# Swapping residues in a nanobody against a bacterial RNA-binding protein

The target is a bacterial RNA-binding protein, or possibly one domain of it.

Target sequence: MTSENYLSQTRELAGVPVNVTSYKIGDRFYCHVSSVDPGATIARVEAASSAAAETLALGKAAARLSGKRG

Starting nanobody (VHH): QVQLVESGGGLVQPGGSLRLSCAASGSIFSNNLMGWYRQAPGKQRELVAHINRNGYIVYADSVKGRFTISRDNAKNTVYLQMNSLKPEDTAVYYCNEEYADDDDDDDYDAVVRTSWGQGTQVTVSS

Predicted complex (target, then binder):
Amino acid sequence: MTSENYLSQTRELAGVPVNVTSYKIGDRFYCHVSSVDPGATIARVEAASSAAAETLALGKAAARLSGKRG
Amino acid sequence: QVQLVESGGGLVQPGGSLRLSCAASGSIFSNNLMGWYRQAPGKQRELVAHINRNGYIVYADSVKGRFTISRDNAKNTVYLQMNSLKPEDTAVYYCNEEYADDDDDDDYDAVVRTSWGQGTQVTVSS
Repeated sequence: MTSENYLSQTRELAGVPVNVTSYKIGDRFYCHVSSVDPGATIARVEAASSAAAETLALGKAAARLSGKRG
Repeated sequence: QVQLVESGGGLVQPGGSLRLSCAASGSIFSNNLMGWYRQAPGKQRELVAHINRNGYIVYADSVKGRFTISRDNAKNTVYLQMNSLKPEDTAVYYCNEEYADDDDDDDYDAVVRTSWGQGTQVTVSS
């Protein structure tokens, strides 16, 4: 089964440049957020819609990148 | 299971405002994603806004600056404030909840439950 609807964009998230990659395999949608430097995966989400996958992946990545504790 | 009940729809003139509410009950988890989709006759259901439990928000481009999503975790309720309404906003608006078992030590999550409300009609017309 091959991926469909592949899209990858660089965005800024919590002041950090990240790559946001979305695609579909079968009935499931995927969104990956990884740092541009050093290229590490920050969050990956599989969902029933691309919107849900993207929002959850971006939300988790933003929380991890903001990693501030009092 | 999660039950979602929408309210606040109605008929309003262009330029008007409405506030939608969606009360969630049942097996509610703090890691859920809640939001609003809409579907106009003859069109596919489209995202309006999502908010996760940490307050991260995504809006559709067509509503940015006019709509505001918020949530009240004490009431298990999500709200959509719709301002500067246009006829093209006419649709049935559906509340949505999505649950993924978010493991802080894992960079991978899978949505394992999706719930929808019954919908509330919003009509923007002269």

The site pairs a helix, spanning target residues A51 to R64, with a strand carrying R44 and E46. The binder's CDR1 and CDR2 loops rest on the helix, while its aspartate-rich CDR3 reaches the strand and the helix's basic K60 and R64. Numbering is sequential along each chain and follows no antibody scheme.

All complexes here are models, and all outcomes are computed rather than measured. Each design is compared with its parent, the best design so far.

## Design 1: D109H + A110D

Binder D109 pairs its backbone with target R44 and E46 and forms a salt bridge with K60, while binder A110 rests against E46. The swaps are predicted to be deleterious, so the starting design remains the parent. The variant cannot be placed reliably, but it plausibly suffers from losing a negative charge near K60 and adding one beside E46.

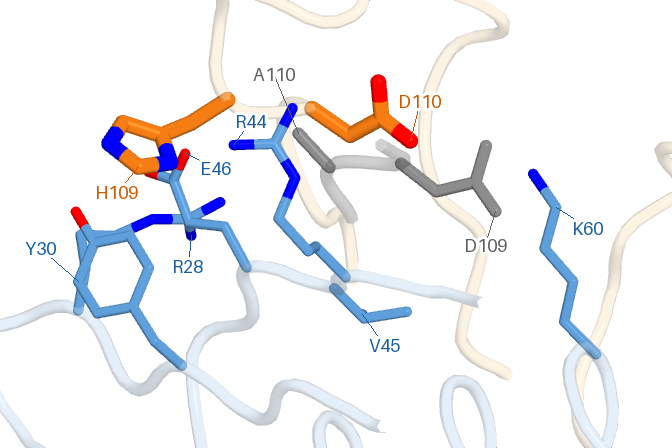
D109H + A110D is overlaid on the parent's pose, with old side chains gray, new ones orange and target residues, including R44, E46 and K60, blue. Each close-up shows one of several predicted models, with close polar atoms joined by dashes; some don't hold up in repeat predictions, and the text doesn't count them.

## Design 2: E98S + D109E

Binder E98 only grazes target S49 and A52, and D109 bridges to target K60. This pair is also predicted to be deleterious. Glutamate preserves the charge at 109, but without a dependable model the cost cannot be traced to either swap.

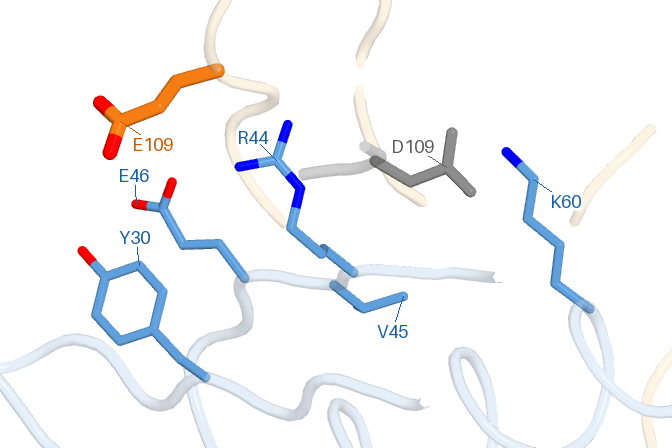
D109E is overlaid on the parent's pose near target R44, E46 and K60.

## Design 3: H50N + D104Y + D107E

Binder H50 lies against target A51, A52 and T55, hydrogen bonding to the last. D104 makes a backbone hydrogen bond with target R64, and D107 touches target T41 and holds R44 through backbone and charge. The result is predicted to be neutral, and the parent stays. The new contacts are uncertain; the swaps may be tolerated individually or may offset one another.

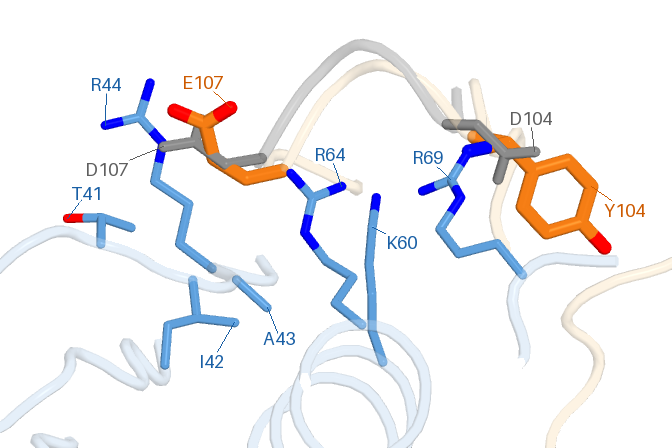
D107E and D104Y are shown with target T41, R44, K60 and R64.

## Design 4: Y56L + D102Y + D109Y

Binder Y56 covers target L58, G59 and A62, while D102 and D109 both form salt bridges with target K60. Replacing them is predicted to be deleterious. No trustworthy arrangement emerges, though removing K60's acidic partners and shrinking the side chain over the helix could both contribute.

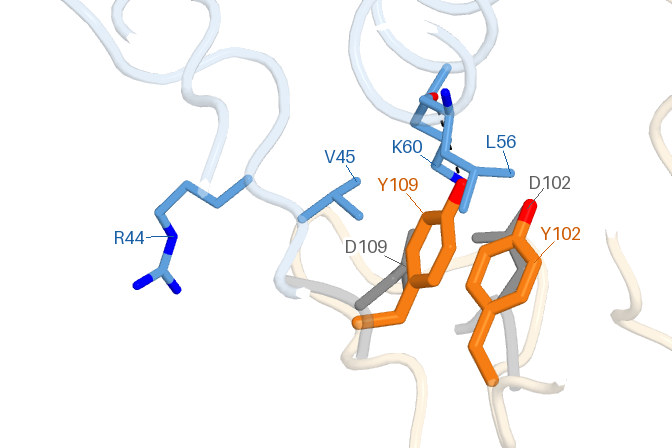
D109Y and D102Y appear with target R44, L56 and K60.

## Design 5: E98D + Y108V

Binder E98 sits at the fringe of the interface, whereas Y108 leans on target R44 and E46 and hydrogen bonds to E46. The combination is predicted to be deleterious. Its geometry is unresolved, but a short, branched valine may cover the strand poorly, and the shorter acid at 98 may also matter.

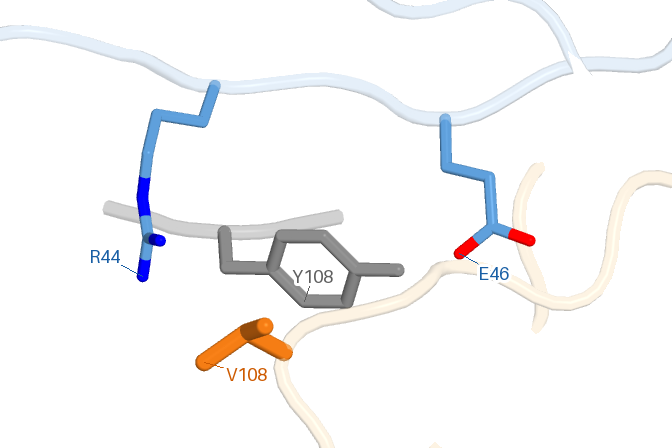
Y108V is superimposed on the parent's pose beside target R44 and E46.

## Design 6: H50K + D104Y

Binder H50 meets the helix around target T55, and D104 hydrogen bonds to target R64. These swaps are predicted to be deleterious, and the binder's placement is uncertain. Because D104Y also appears in the neutral design 3, suspicion falls on lysine, whose charge may suit target A51 and A52 poorly. The comparison is imperfect, since design 3 includes D107E too.

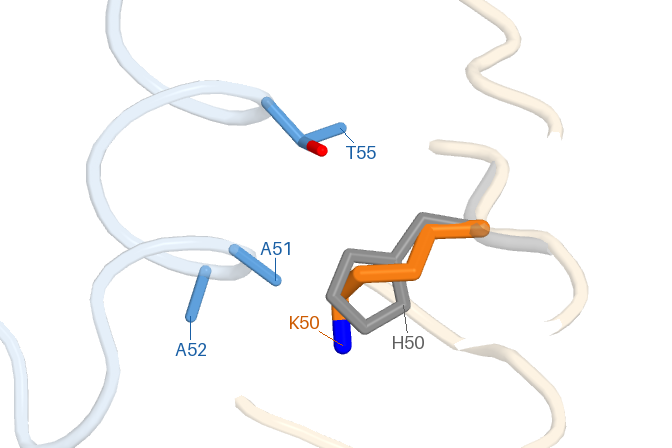
H50K is overlaid on the parent's pose against target A51, A52 and T55.

## Design 7: L33M + Y108F

Binder L33 nestles among target A52, T55 and L56, and Y108 hydrogen bonds to target E46. Together the swaps are predicted to be deleterious. Both are conservative, exchanging a branched chain for a flexible one and removing a hydroxyl, and there are no reliable contacts to explain the loss.

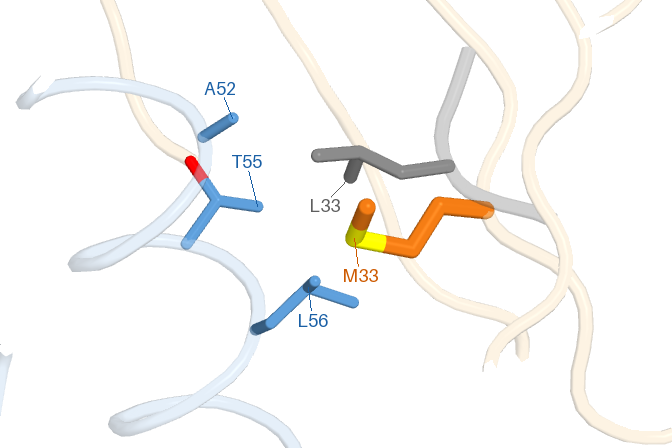
L33M is shown with target A52, T55 and L56.

## Design 8: Y56G + D105E + D106L

Binder Y56 lies across the helix, D105 brushes target R64, and D106 makes backbone hydrogen bonds with target K60 and R64. The set is predicted to be deleterious. Although the complex is poorly defined, glycine has no side chain to replace the ring and probably leaves the surface around target G59 uncovered.

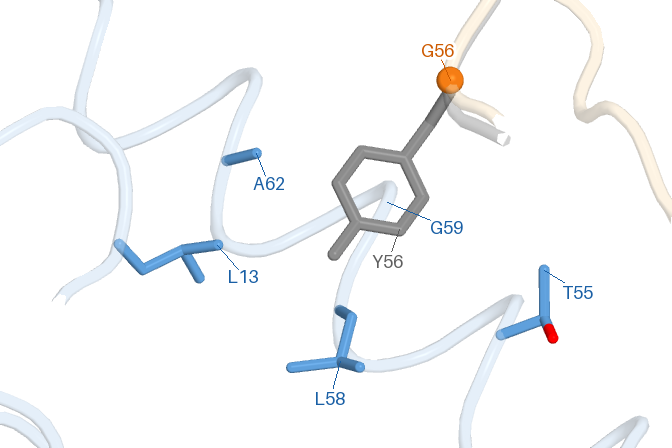
Y56G is superimposed on the parent's pose near target L58, G59 and A62.

## Design 9: V58R + D107N

Binder V58 touches target T55, and D107 forms a salt bridge with target R44. The change is predicted to be neutral, so the starting design is still the parent. The variant's contacts are unclear, but the result suggests that this salt bridge is dispensable, unless the new arginine compensates.

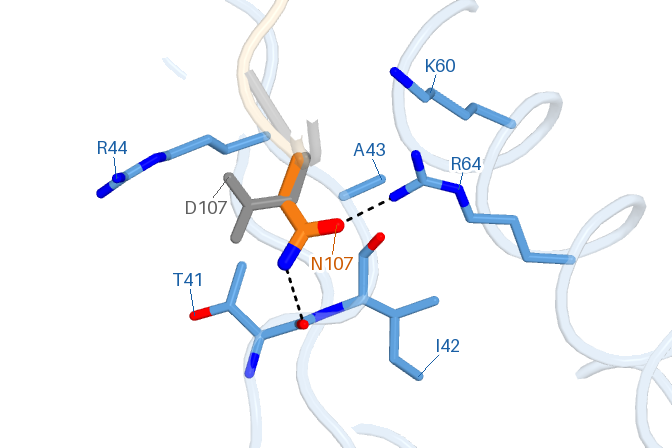
D107N appears with target T41, R44, K60 and R64.

## Design 10: Y56F + Y108R + A110V

Binder Y56 covers target L58, G59 and A62, Y108 contacts target R44 and E46, and A110 also meets E46. These swaps are predicted to be beneficial, and all three pass into the new parent.

F56 keeps the helix contacts and adds target L13, R108 lies against R44, and V110 against E46. Binder D102, D103 and D104 lose their bonds to target K60 and R64. Better nonpolar packing may outweigh those losses, but no single swap can take the credit.

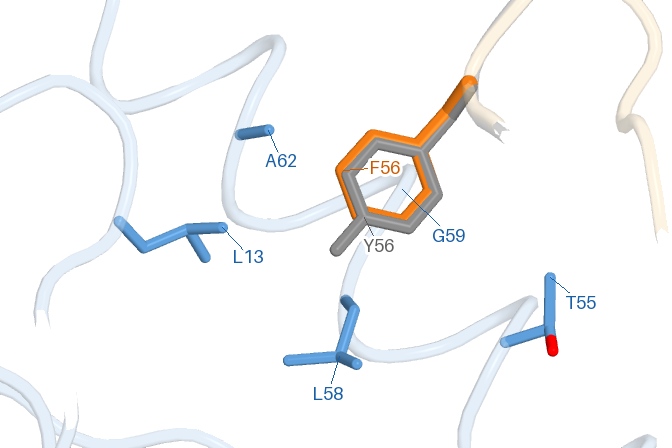
Y56F is shown with target L13, L58, G59 and A62.

## Design 11: L33H + D107Y + R108K

In this parent, L33 sits against target A52, T55 and L56, D107 bridges to target R44, and R108 rests on that same arginine. The swaps are predicted to be strongly deleterious and are dropped. No convincing complex results. A polar histidine on a largely nonpolar patch is one possible cause, and tyrosine's bulk at 107 is another.

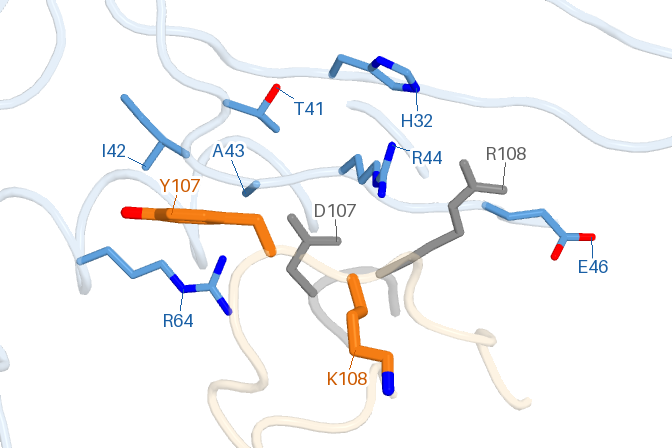
D107Y and R108K appear with target T41, R44, E46 and R64.

## Design 12: D104R

Binder D104 now has no lasting contact with the target. Reversing its charge is predicted to be strongly beneficial, and this design becomes the parent.

R104 makes no stable contact either, but binder D107 trades its salt bridge with target R44 for bridges with K60 and R64. The effect therefore seems indirect: a positive charge within a run of aspartates may ease their mutual repulsion and let the loop settle differently.

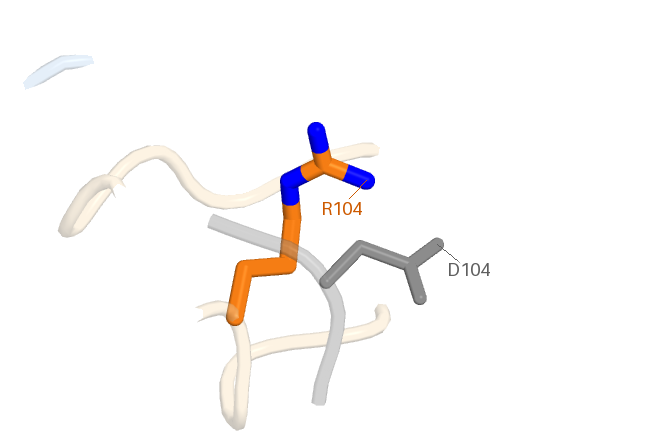
D104R is shown with no target residue near enough to draw.

## Design 13: N52I + A100V

Binder N52 skims target G59, and A100 only just reaches target L56. The pair is predicted to be beneficial and is carried forward. I52 now presses on target T55 and L56, and V100 on L56. Both branched, nonpolar side chains probably help bury that leucine, although their shares cannot be separated.

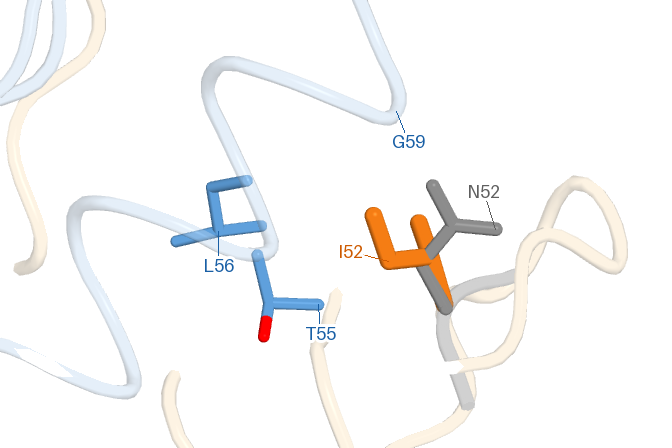
N52I is shown beside target T55, L56 and G59.

## Design 14: F56W + E98K

Binder F56 covers target L58, G59 and A62, and E98 now rests on target A52. The outcome is predicted to be strongly deleterious, leaving the parent unchanged. W56 keeps those contacts and reaches target L13, and K98 still meets A52, so the contacts do not explain the drop. The larger ring may fit awkwardly, or the charge reversal may disturb CDR3.

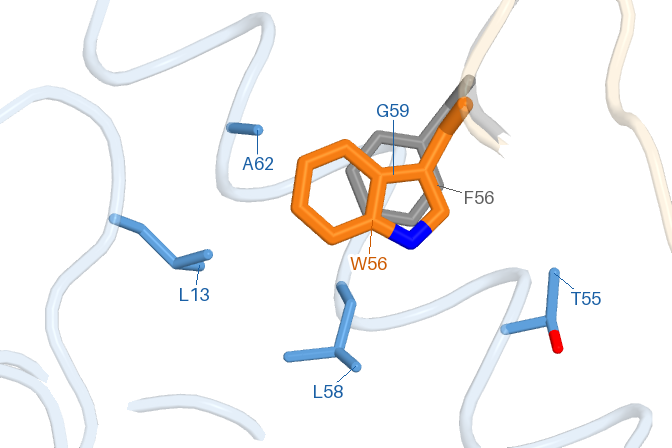
F56W appears with target L13, L58, G59 and A62.

## Design 15: I52A + D109E

Binder I52 lies on target T55 and L56, while D109 pairs with the strand and bridges to target K60. This combination is predicted to be strongly deleterious and is discarded.

A52 no longer holds the helix, whereas E109 keeps the aspartate's contacts. Some new contacts form elsewhere, but binder D107 loses its bridge to target R64, and R108 leaves target R44. Lost packing at 52 is a likely cause, and the longer acid, also present in design 2, may shift the loop.

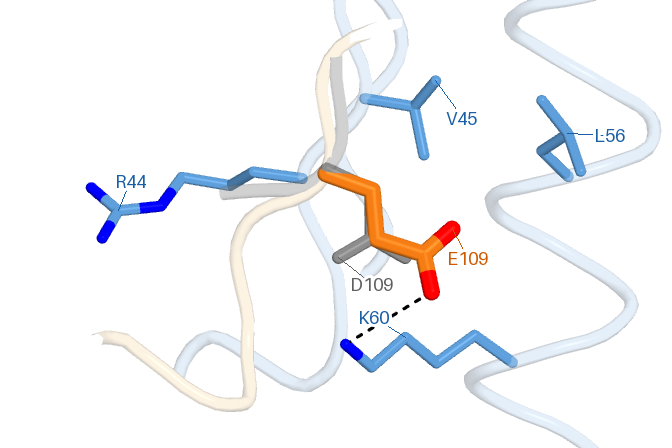
D109E is shown with target R44, V45, L56 and K60.

## Design 16: V112I

Binder V112 has no consistent contact with the target. The swap is predicted to be neutral and is not kept. I112 makes none either, so its extra carbon presumably adds nothing to the interface.

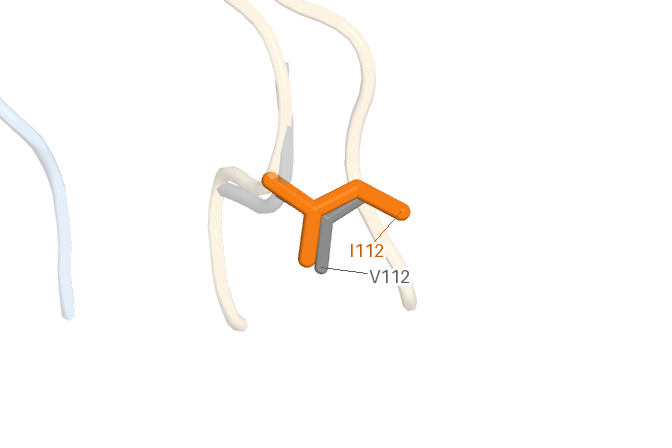
V112I is shown with no target residue within drawing range.

## The best design

Design 13 is the best overall, with predicted binding far better than the start and a confidently modelled interface. It carries N52I + Y56F + A100V + D104R + Y108R + A110V.

Final sequence: QVQLVESGGGLVQPGGSLRLSCAASGSIFSNNLMGWYRQAPGKQRELVAHIIRNGFIVYADSVKGRFTISRDNAKNTVYLQMNSLKPEDTAVYYCNEEYVDDDRDDDRDVVVRTSWGQGTQVTVSS

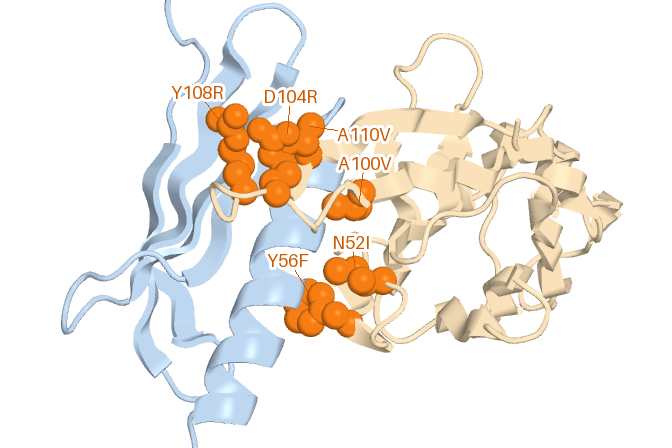
The whole final complex shows the target in pale blue and the binder in pale orange, with side chains that differ from the start as orange spheres.

## What this target wants from a binder

Along the helix, the predictions favor mostly nonpolar cover. Branched side chains at binder 33, 52 and 100 surround target L56, phenylalanine at 56 lies over target L58, G59 and A62, and binder H50 hydrogen bonds to target T55.

Along the strand, they favor backbone pairing through binder D109 and V111, with R108 and V110 resting on target R44 and E46. Aspartates at binder 107 and 109 answer target R64 and K60, while position 104, away from the interface, does better with arginine than aspartate.

The predictions argue against replacing binder L33, E98 or D109, putting lysine at 50, shrinking I52, or removing or enlarging the ring at 56. Each of these warnings comes from combined swaps, so it is less certain for any one position than the isolated result for D104R.